Researcher: The target is transcription antitermination protein NusB, from Hyphomicrobiales.

Target sequence: MTTPRRPPVARSAARLGAVQALYQMDVASSDVGETMAQFSSRAQGDNFENGDCGEADYKHLRLVAEGAVREQALLDPALDAILDKEWPLHRLDVTVRSILRAAAFEIYFMDKVPSRVALSEYVDVADAFFDGGDEPRFINGVLNTLARNRRPEEFTA

Starting binder sequence: MNPYKRIFLQFMERVVEEAEENGEDPDKEVKLWLAMLSEKTRRKILKKLEETGDYSEALKVVR

The predicted pose of the binder on its target:
């Protein structure tokens, strides 16, 4: 059993990169393969402090970005079921939608990541993008409900 | 300080570096990244960029 450590900068960069990749594919109609090729060099550790996690960073980024696209037909209805009927996922701000999709993939499919860790990280991503806005609180509420629906065992004593 | 602000800045610096390495104008992709931010923050960065002509200086307004 290994002692938990703070997520490396490489994992945080992977999450932010995945959100940007999803945003870019939504707004610019970029192909997922082309988008991942762009991020391959960007995810290297040159700019993200000396971690030997470059390949792991890119693997996590790719897993989340490609996974969210692949599983969209499952994840979008799951998110829509939580959202206000007047404000379905496709009517939300594109950045908010991208954050929700990335986080939803981790919550649904990355069993080794505790949902509270994924939730906290993606809320912090939102806080960085929407400084002073209500969006982080909104995203926190949606992801908390999603996580409780998907992984109820993590929320029982 | 929110570490994702620092990470965002590092991605932006890499985007600019890649454009320069390829002999390309970074403006289009920089604007795609900036579009993720609130309109208020995006306008502050773009105003500073016009004043300085320097992406590193312009991005400091988010700190």
């Amino acid at each position: 059993m290994t002692t938990p450590r703070r997520p490396p900068v490489a994992r945080s960069a992977a999450r932010l990169g995945a959100v940007q990749a999803l945003y870019q594919m939504d707004v610019a109609s970029s192909d997922v393969g082309e988008t991942m090729a762009q991020f391959s060099s960007r995810a290297q550790g040159d700019n993200f402090e000396n971690g030997d996690c470059g390949e792991a960073d890119y693997k996590h980024l790719r897993l989340v970005a490609e996974g969210a696209v692949r599983e969209q037909a499952l994840l979008d209805p799951a998110l829509d079921a939580i959202l206000d009927k007047e404000w379905p996922l496709h009517r939300l701000d594109v950045t908010v939608r991208s954050i929700l999709r990335a986080a939803a993939f981790e919550i649904y499919f990355m069993d080794k990541v505790p949902s509270r860790v994924a939730l906290s990280e993606y809320v912090d991503v939102a806080d960085a993008f929407f400084d002073g806005g209500d969006e982080p609180r909104f995203i926190n509420g949606v992801l908390n409900t999603l996580a409780r629906n998907r992984r109820p065992e993590e929320f029982t004593a | 300080m929110n570490p994702y602000k620092r990470i965002f800045l590092q991605f932006m610096e890499r985007v600019v570096e890649e454009a320069e390495e390829n002999g390309e104008d970074p403006d289009k992709e920089v604007k795609l990244w900036l579009a993720m931010l609130s309109e208020k923050t995006r306008r502050k960065i773009l105003k500073k960029l016009e004043e300085t002509g320097d992406y590193s200086e312009a991005l400091k307004v988010v700190r």

The structures and binding effects discussed here are all model predictions, with no measurement behind them.

What happens when the binder takes N2Y, in its opening loop, and L32K, in its second helix?

Modeller: The candidate is a better predicted binder and becomes the best design so far. Y2 rests against target P8, giving up the hydrogen bonds N2 made to D127 and the D124 backbone. L32 only grazed target Q20 and Y23, whereas K32 hydrogen-bonds to Q24. The whole binder also shifts, so neither mutation can be credited yet.

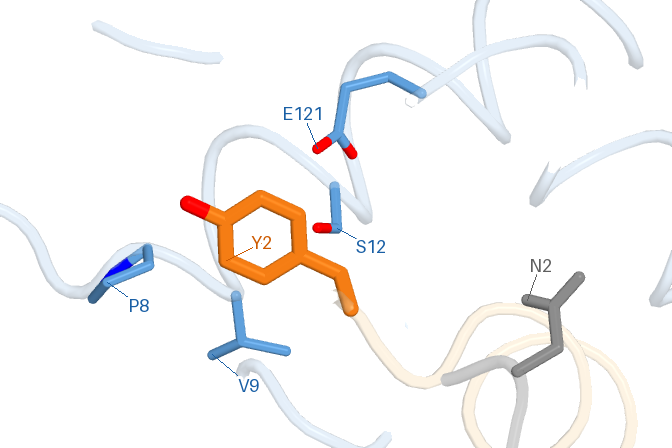
N2Y near target P8, V9, S12 and E121, with the old binder laid onto the new pose, the old side chain gray, the new one orange and target residues blue. These views use one predicted model apiece and draw its polar contacts as dashes; a bond that most other predictions lack is treated as absent in the text.

Researcher: Keeping both, what about W33M in the second helix?

Modeller: It is far less likely to bind, by the model, and is dropped. W33 lay against target Q20, Q24 and F39; with methionine, the binder has no reliable predicted placement. A thin, flexible chain probably cannot replace the broad face of the tryptophan ring.

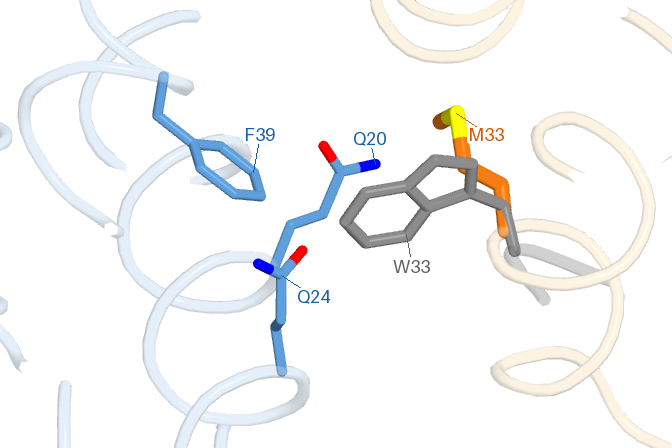
W33M with target Q20, Q24 and F39.

Researcher: And R6K in the first helix, with L37N in the loop after the second?

Modeller: That pair is predicted to bind much more weakly, so neither stays. Binder R6 formed a salt bridge with target E49, but K6 finds no lasting partner. N37 still touches target F129, though a polar amide should suit that ring less than leucine does. Binder K32 also loses its bond to Q24. Either mutation could be responsible.

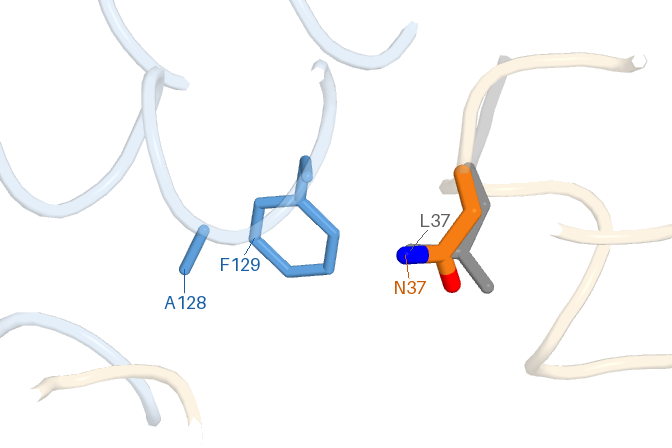
L37N beside target A128 and F129.

Researcher: How does Y2V fare alongside M36S, in the second helix?

Modeller: The candidate is a far poorer predicted binder and is discarded. The model cannot dock it with confidence. Binder Y2 touched only target P8, while M36 nestled among V19, Q20, Y23, T95 and F129. I suspect serine leaves that largely hydrophobic pocket empty, but the mutations are not separated.

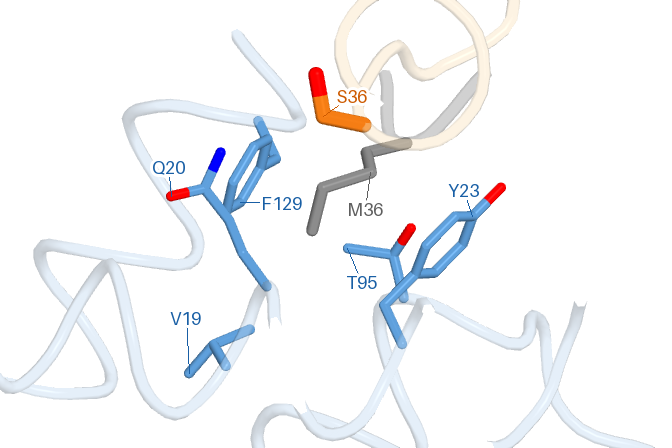
M36S among target V19, Q20, Y23, T95 and F129, with the variant laid onto the earlier design's pose.

Researcher: What about Y4F in the first helix together with W33L?

Modeller: They are expected to reduce affinity sharply, and both are left behind. Again no dependable pose emerges. Binder Y4 lay along target S12, L16, D124 and V125 and hydrogen-bonded to E121, which phenylalanine's ring cannot do. Leucine offers Q20, Q24 and F39 much less surface than W33. Both losses may contribute.

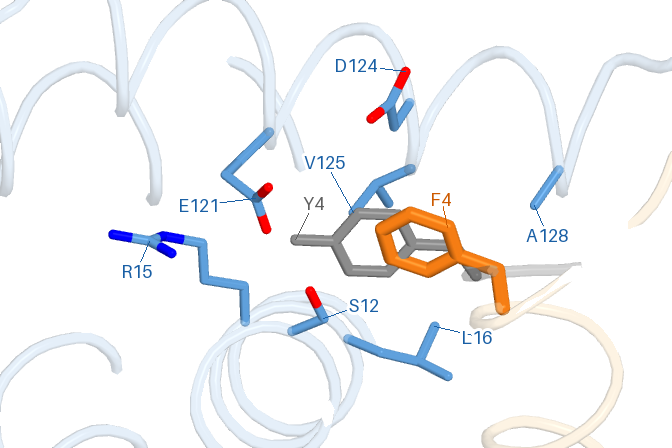
Y4F with target S12, R15, L16, E121, D124, V125 and A128.

Researcher: Suppose Y2N restores the original residue at position 2.

Modeller: That is predicted to bind more tightly and becomes the best design so far. In place of tyrosine's contact with target P8, N2 hydrogen-bonds to the D124 backbone and rests on A128, a site that seems to suit a small amide. Binder E18 and E29 also form salt bridges with target R42. Only L32K now differs from the start, so it earns credit for the net predicted gain.

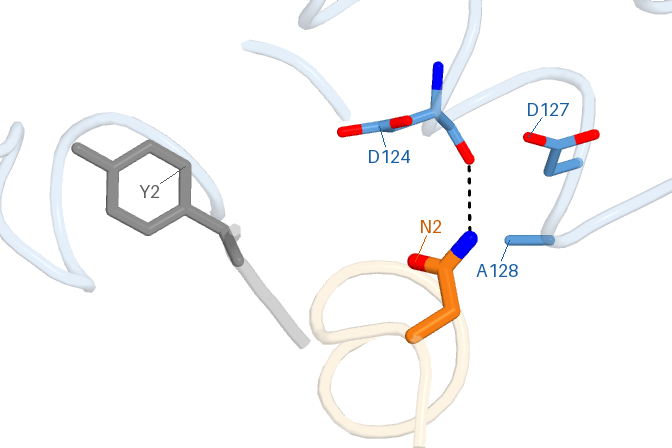
Y2N near target D124, D127 and A128, with the old binder laid onto the new pose.

Researcher: From that design, what does F8H in the first helix do?

Modeller: It is far inferior by the score, so F8 stays. The phenylalanine sat against target Q20 and F129. Histidine keeps the F129 contact and adds a hydrogen bond to Q20. Burying a polar ring may cost more than that bond repays.

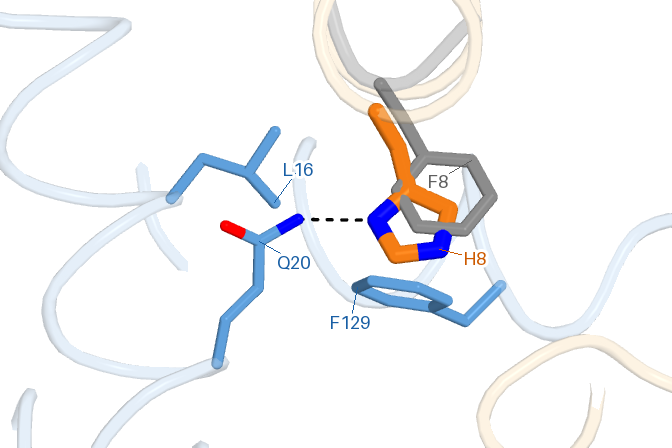
F8H with target L16, Q20 and F129.

Researcher: And F8Y at the same position?

Modeller: Tyrosine also makes a much poorer predicted binder and is rejected. It still meets target F129 but no longer Q20, and the links from binder E29 to R42 and from K32 to Q24 disappear. The added hydroxyl may be hard to accommodate, nudging the second helix.

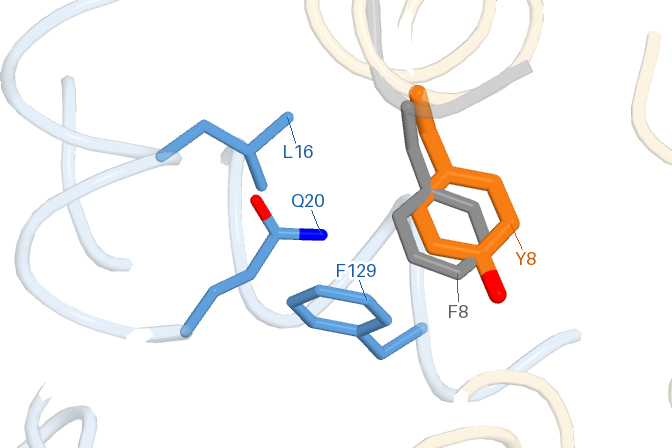
F8Y with target L16, Q20 and F129.

Researcher: What does Y4F do alone?

Modeller: The model makes it much less likely to bind, so Y4 remains. F4 keeps the tyrosine's packing on target S12, E121, D124 and V125 and adds L16, but the hydrogen bond to E121 is gone. Since the residues differ only by a hydroxyl, that bond is probably what matters.

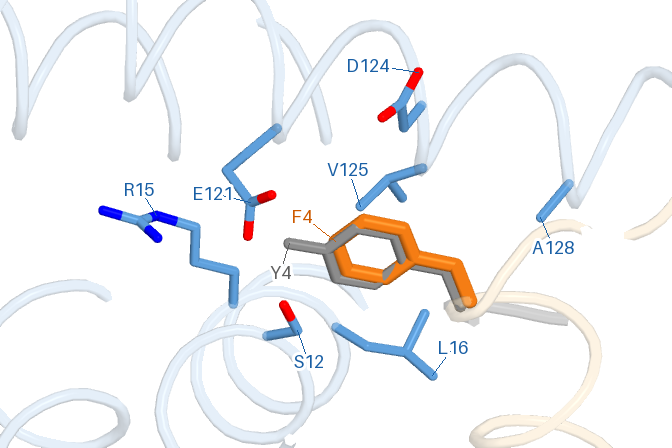
Y4F with target S12, R15, L16, E121, D124, V125 and A128.

Researcher: Back at position 8, how about F8I?

Modeller: It is expected to reduce affinity greatly and is not kept. I8 touches target L16, A128 and F129 but leaves Q20, and binder K32 loses its hydrogen bond to Q24. Being hydrophobic is apparently not enough. Taken with histidine and tyrosine, this suggests the site wants phenylalanine's flat, wholly nonpolar ring.

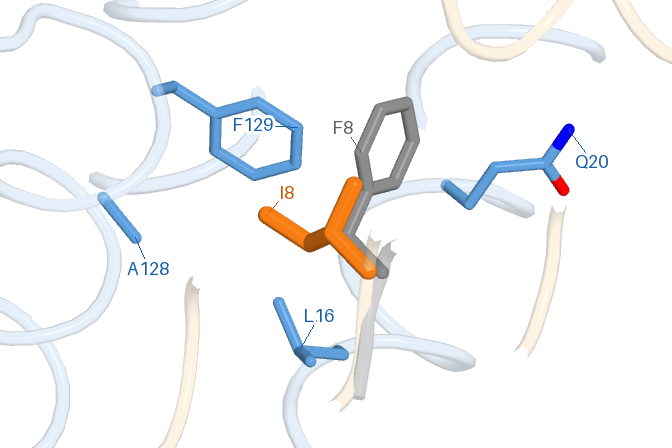
F8I with target L16, Q20, A128 and F129.

Researcher: What about R14E in the first helix with E29T in the second?

Modeller: The candidate is predicted to bind more weakly, and both mutations are dropped. Binder R14 had no stable partner, and E14 merely brushes target N47 and F48. T29 loses the salt bridge E29 made with R42. That could be the cost, as could placing a negative charge near the target's acidic loop, which carries E49 and D52.

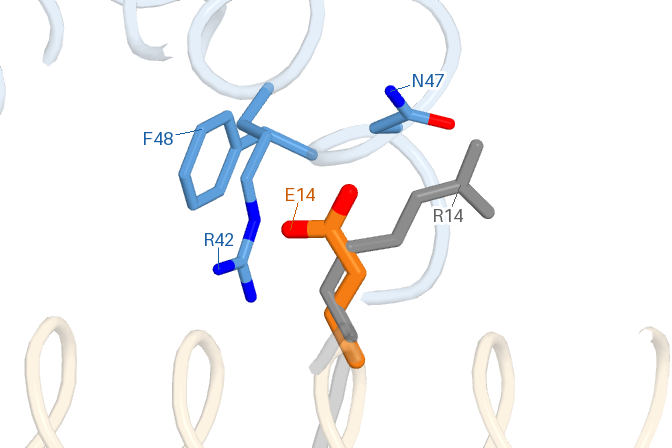
R14E near target R42, N47 and F48.

Researcher: How does L37Y compare?

Modeller: It is about level by the score, so L37 stays. Tyrosine lies against target F129 as leucine did, suggesting room for either large side chain. Elsewhere, binder R6 gains a salt bridge with E49 while E18 and E29 lose theirs with R42, which may balance out.

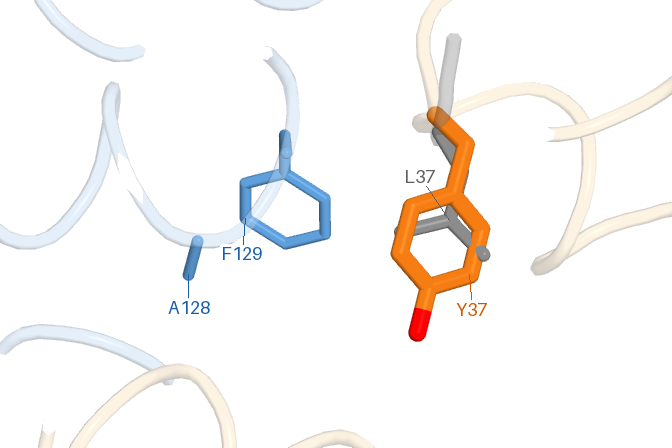
L37Y beside target A128 and F129.

Researcher: And A35G in the second helix with S56V in the fourth?

Modeller: Together they are expected to enhance affinity, and the candidate becomes the best design so far. A35 only skimmed target Y23, and G35 skims Y23 and T95. Neither residue at 56 holds any contact with the target. Binder R6, I7 and Q10 now engage target E49, while the R42 salt bridges lapse. The mutated residues' own contacts do not explain the gain; either mutation might subtly reseat the binder.

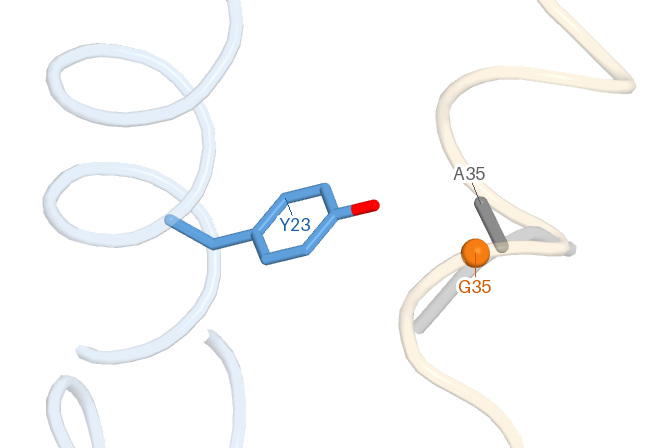
A35G beside target Y23.

Researcher: With those carried forward, what does I7L in the first helix do?

Modeller: Predicted affinity is essentially unchanged, and I7 is retained. Isoleucine touched target V9, S12, L16, E49 and N50, while leucine meets S12 and A13. Binder R6 and Q10 let go of E49, and E18 regains R42. The position seems to accept either branched hydrophobic shape.

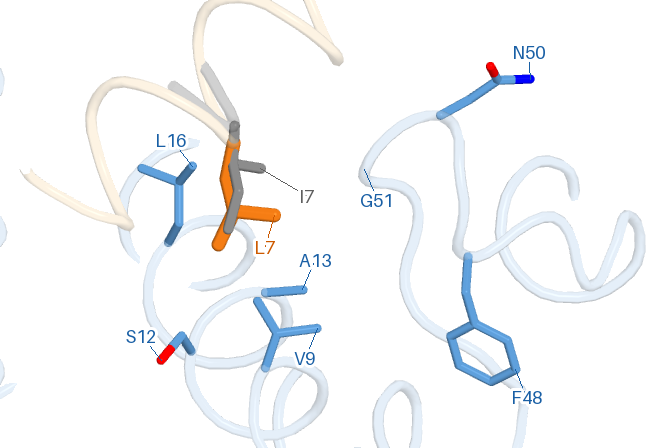
I7L with target V9, S12, A13, L16, F48, N50 and G51.

Researcher: What does F8H do in this newer background?

Modeller: It is again far less likely to bind, by the model, and is set aside. H8 keeps phenylalanine's contact with target F129 and hydrogen-bonds to Q20, but binder M36 loses its packing on V19 and its backbone bond to Y23. The polar ring may unsettle the neighbouring hydrophobic cluster.

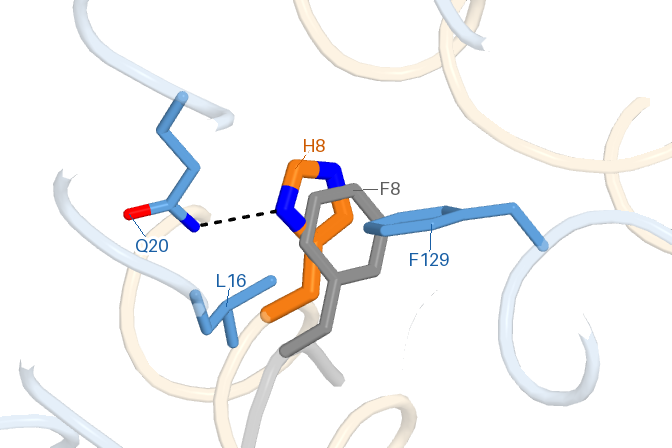
F8H with target L16, Q20 and F129.

Researcher: And R14K?

Modeller: It is an equally good predicted binder, or nearly so, and R14 stays. In this design the arginine reaches the target's loop, hydrogen-bonding to N50 and forming a salt bridge with D52. Lysine loses the hydrogen bond but keeps the salt bridge and still lies against N50, so positive charge appears to be the useful feature.

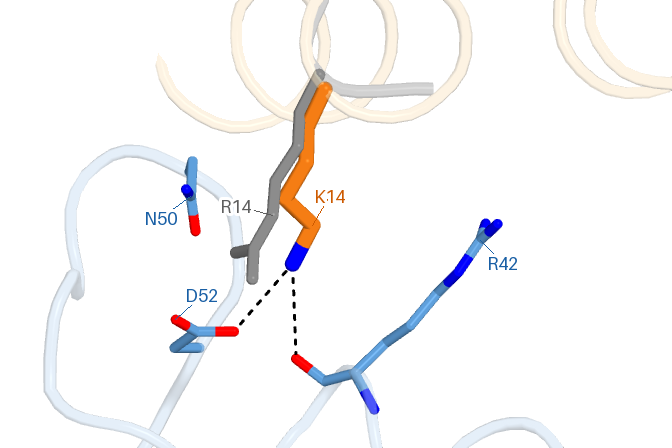
R14K near target R42, N50 and D52.

Researcher: What if F8H comes with E17R, also in the first helix?

Modeller: That candidate is predicted to bind far more weakly and is not adopted. Neither E17 nor R17 has a persistent partner on the target. H8 once more touches F129, as F8 did, and bonds to Q20. F8H alone already carries a large penalty, and E17R does not rescue it.

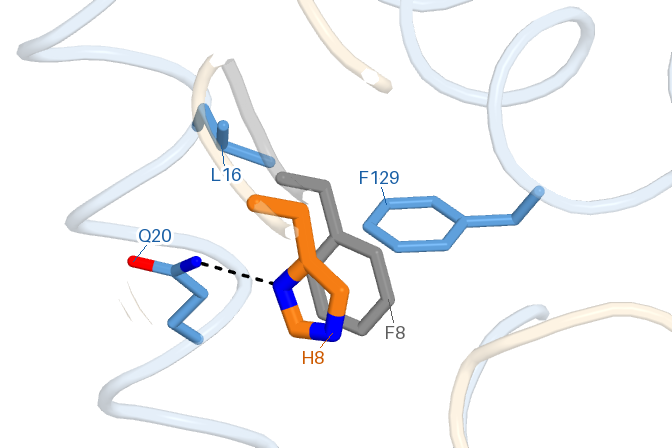
F8H with target L16, Q20 and F129.

Researcher: Which design comes out best overall?

Modeller: The one carrying L32K, A35G and S56V. It is a far better predicted binder than the start, and its modelled interface is confident.

Final binder sequence: MNPYKRIFLQFMERVVEEAEENGEDPDKEVKKWLGMLSEKTRRKILKKLEETGDYVEALKVVR

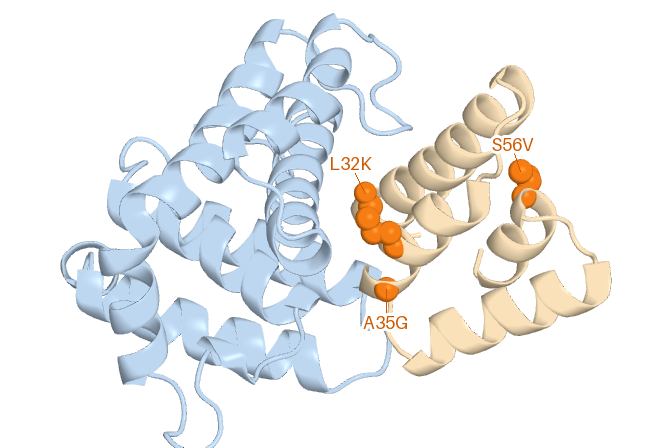
The whole final complex, with the target pale blue, the binder pale orange and side chains that differ from the start as orange spheres.

Researcher: So what does this target want from a binder?

Modeller: The predictions favor a hydrophobic centre with well-placed polar groups around it. The centre has binder phenylalanine at 8 against target F129, tryptophan at 33 against Q20, Y23 and F39, and methionine at 36 among V19, Y23 and F129, though 36 was never changed alone. Around it, they favor tyrosine at 4 for its bond to target E121, asparagine at 2 for the D124 backbone, and lysine at 32 for Q24.

There is latitude elsewhere: isoleucine or leucine at binder position 7, leucine or tyrosine at 37, and arginine or lysine at 14, facing target D52. Glycine at 35 and valine at 56 are supported only as a pair.

The predictions argue against removing the Y4 hydroxyl, trading W33 for a smaller nonaromatic side chain, or replacing F8 with histidine, tyrosine or isoleucine. Here a new hydrogen bond does not make up for losing a well-fitted nonpolar ring.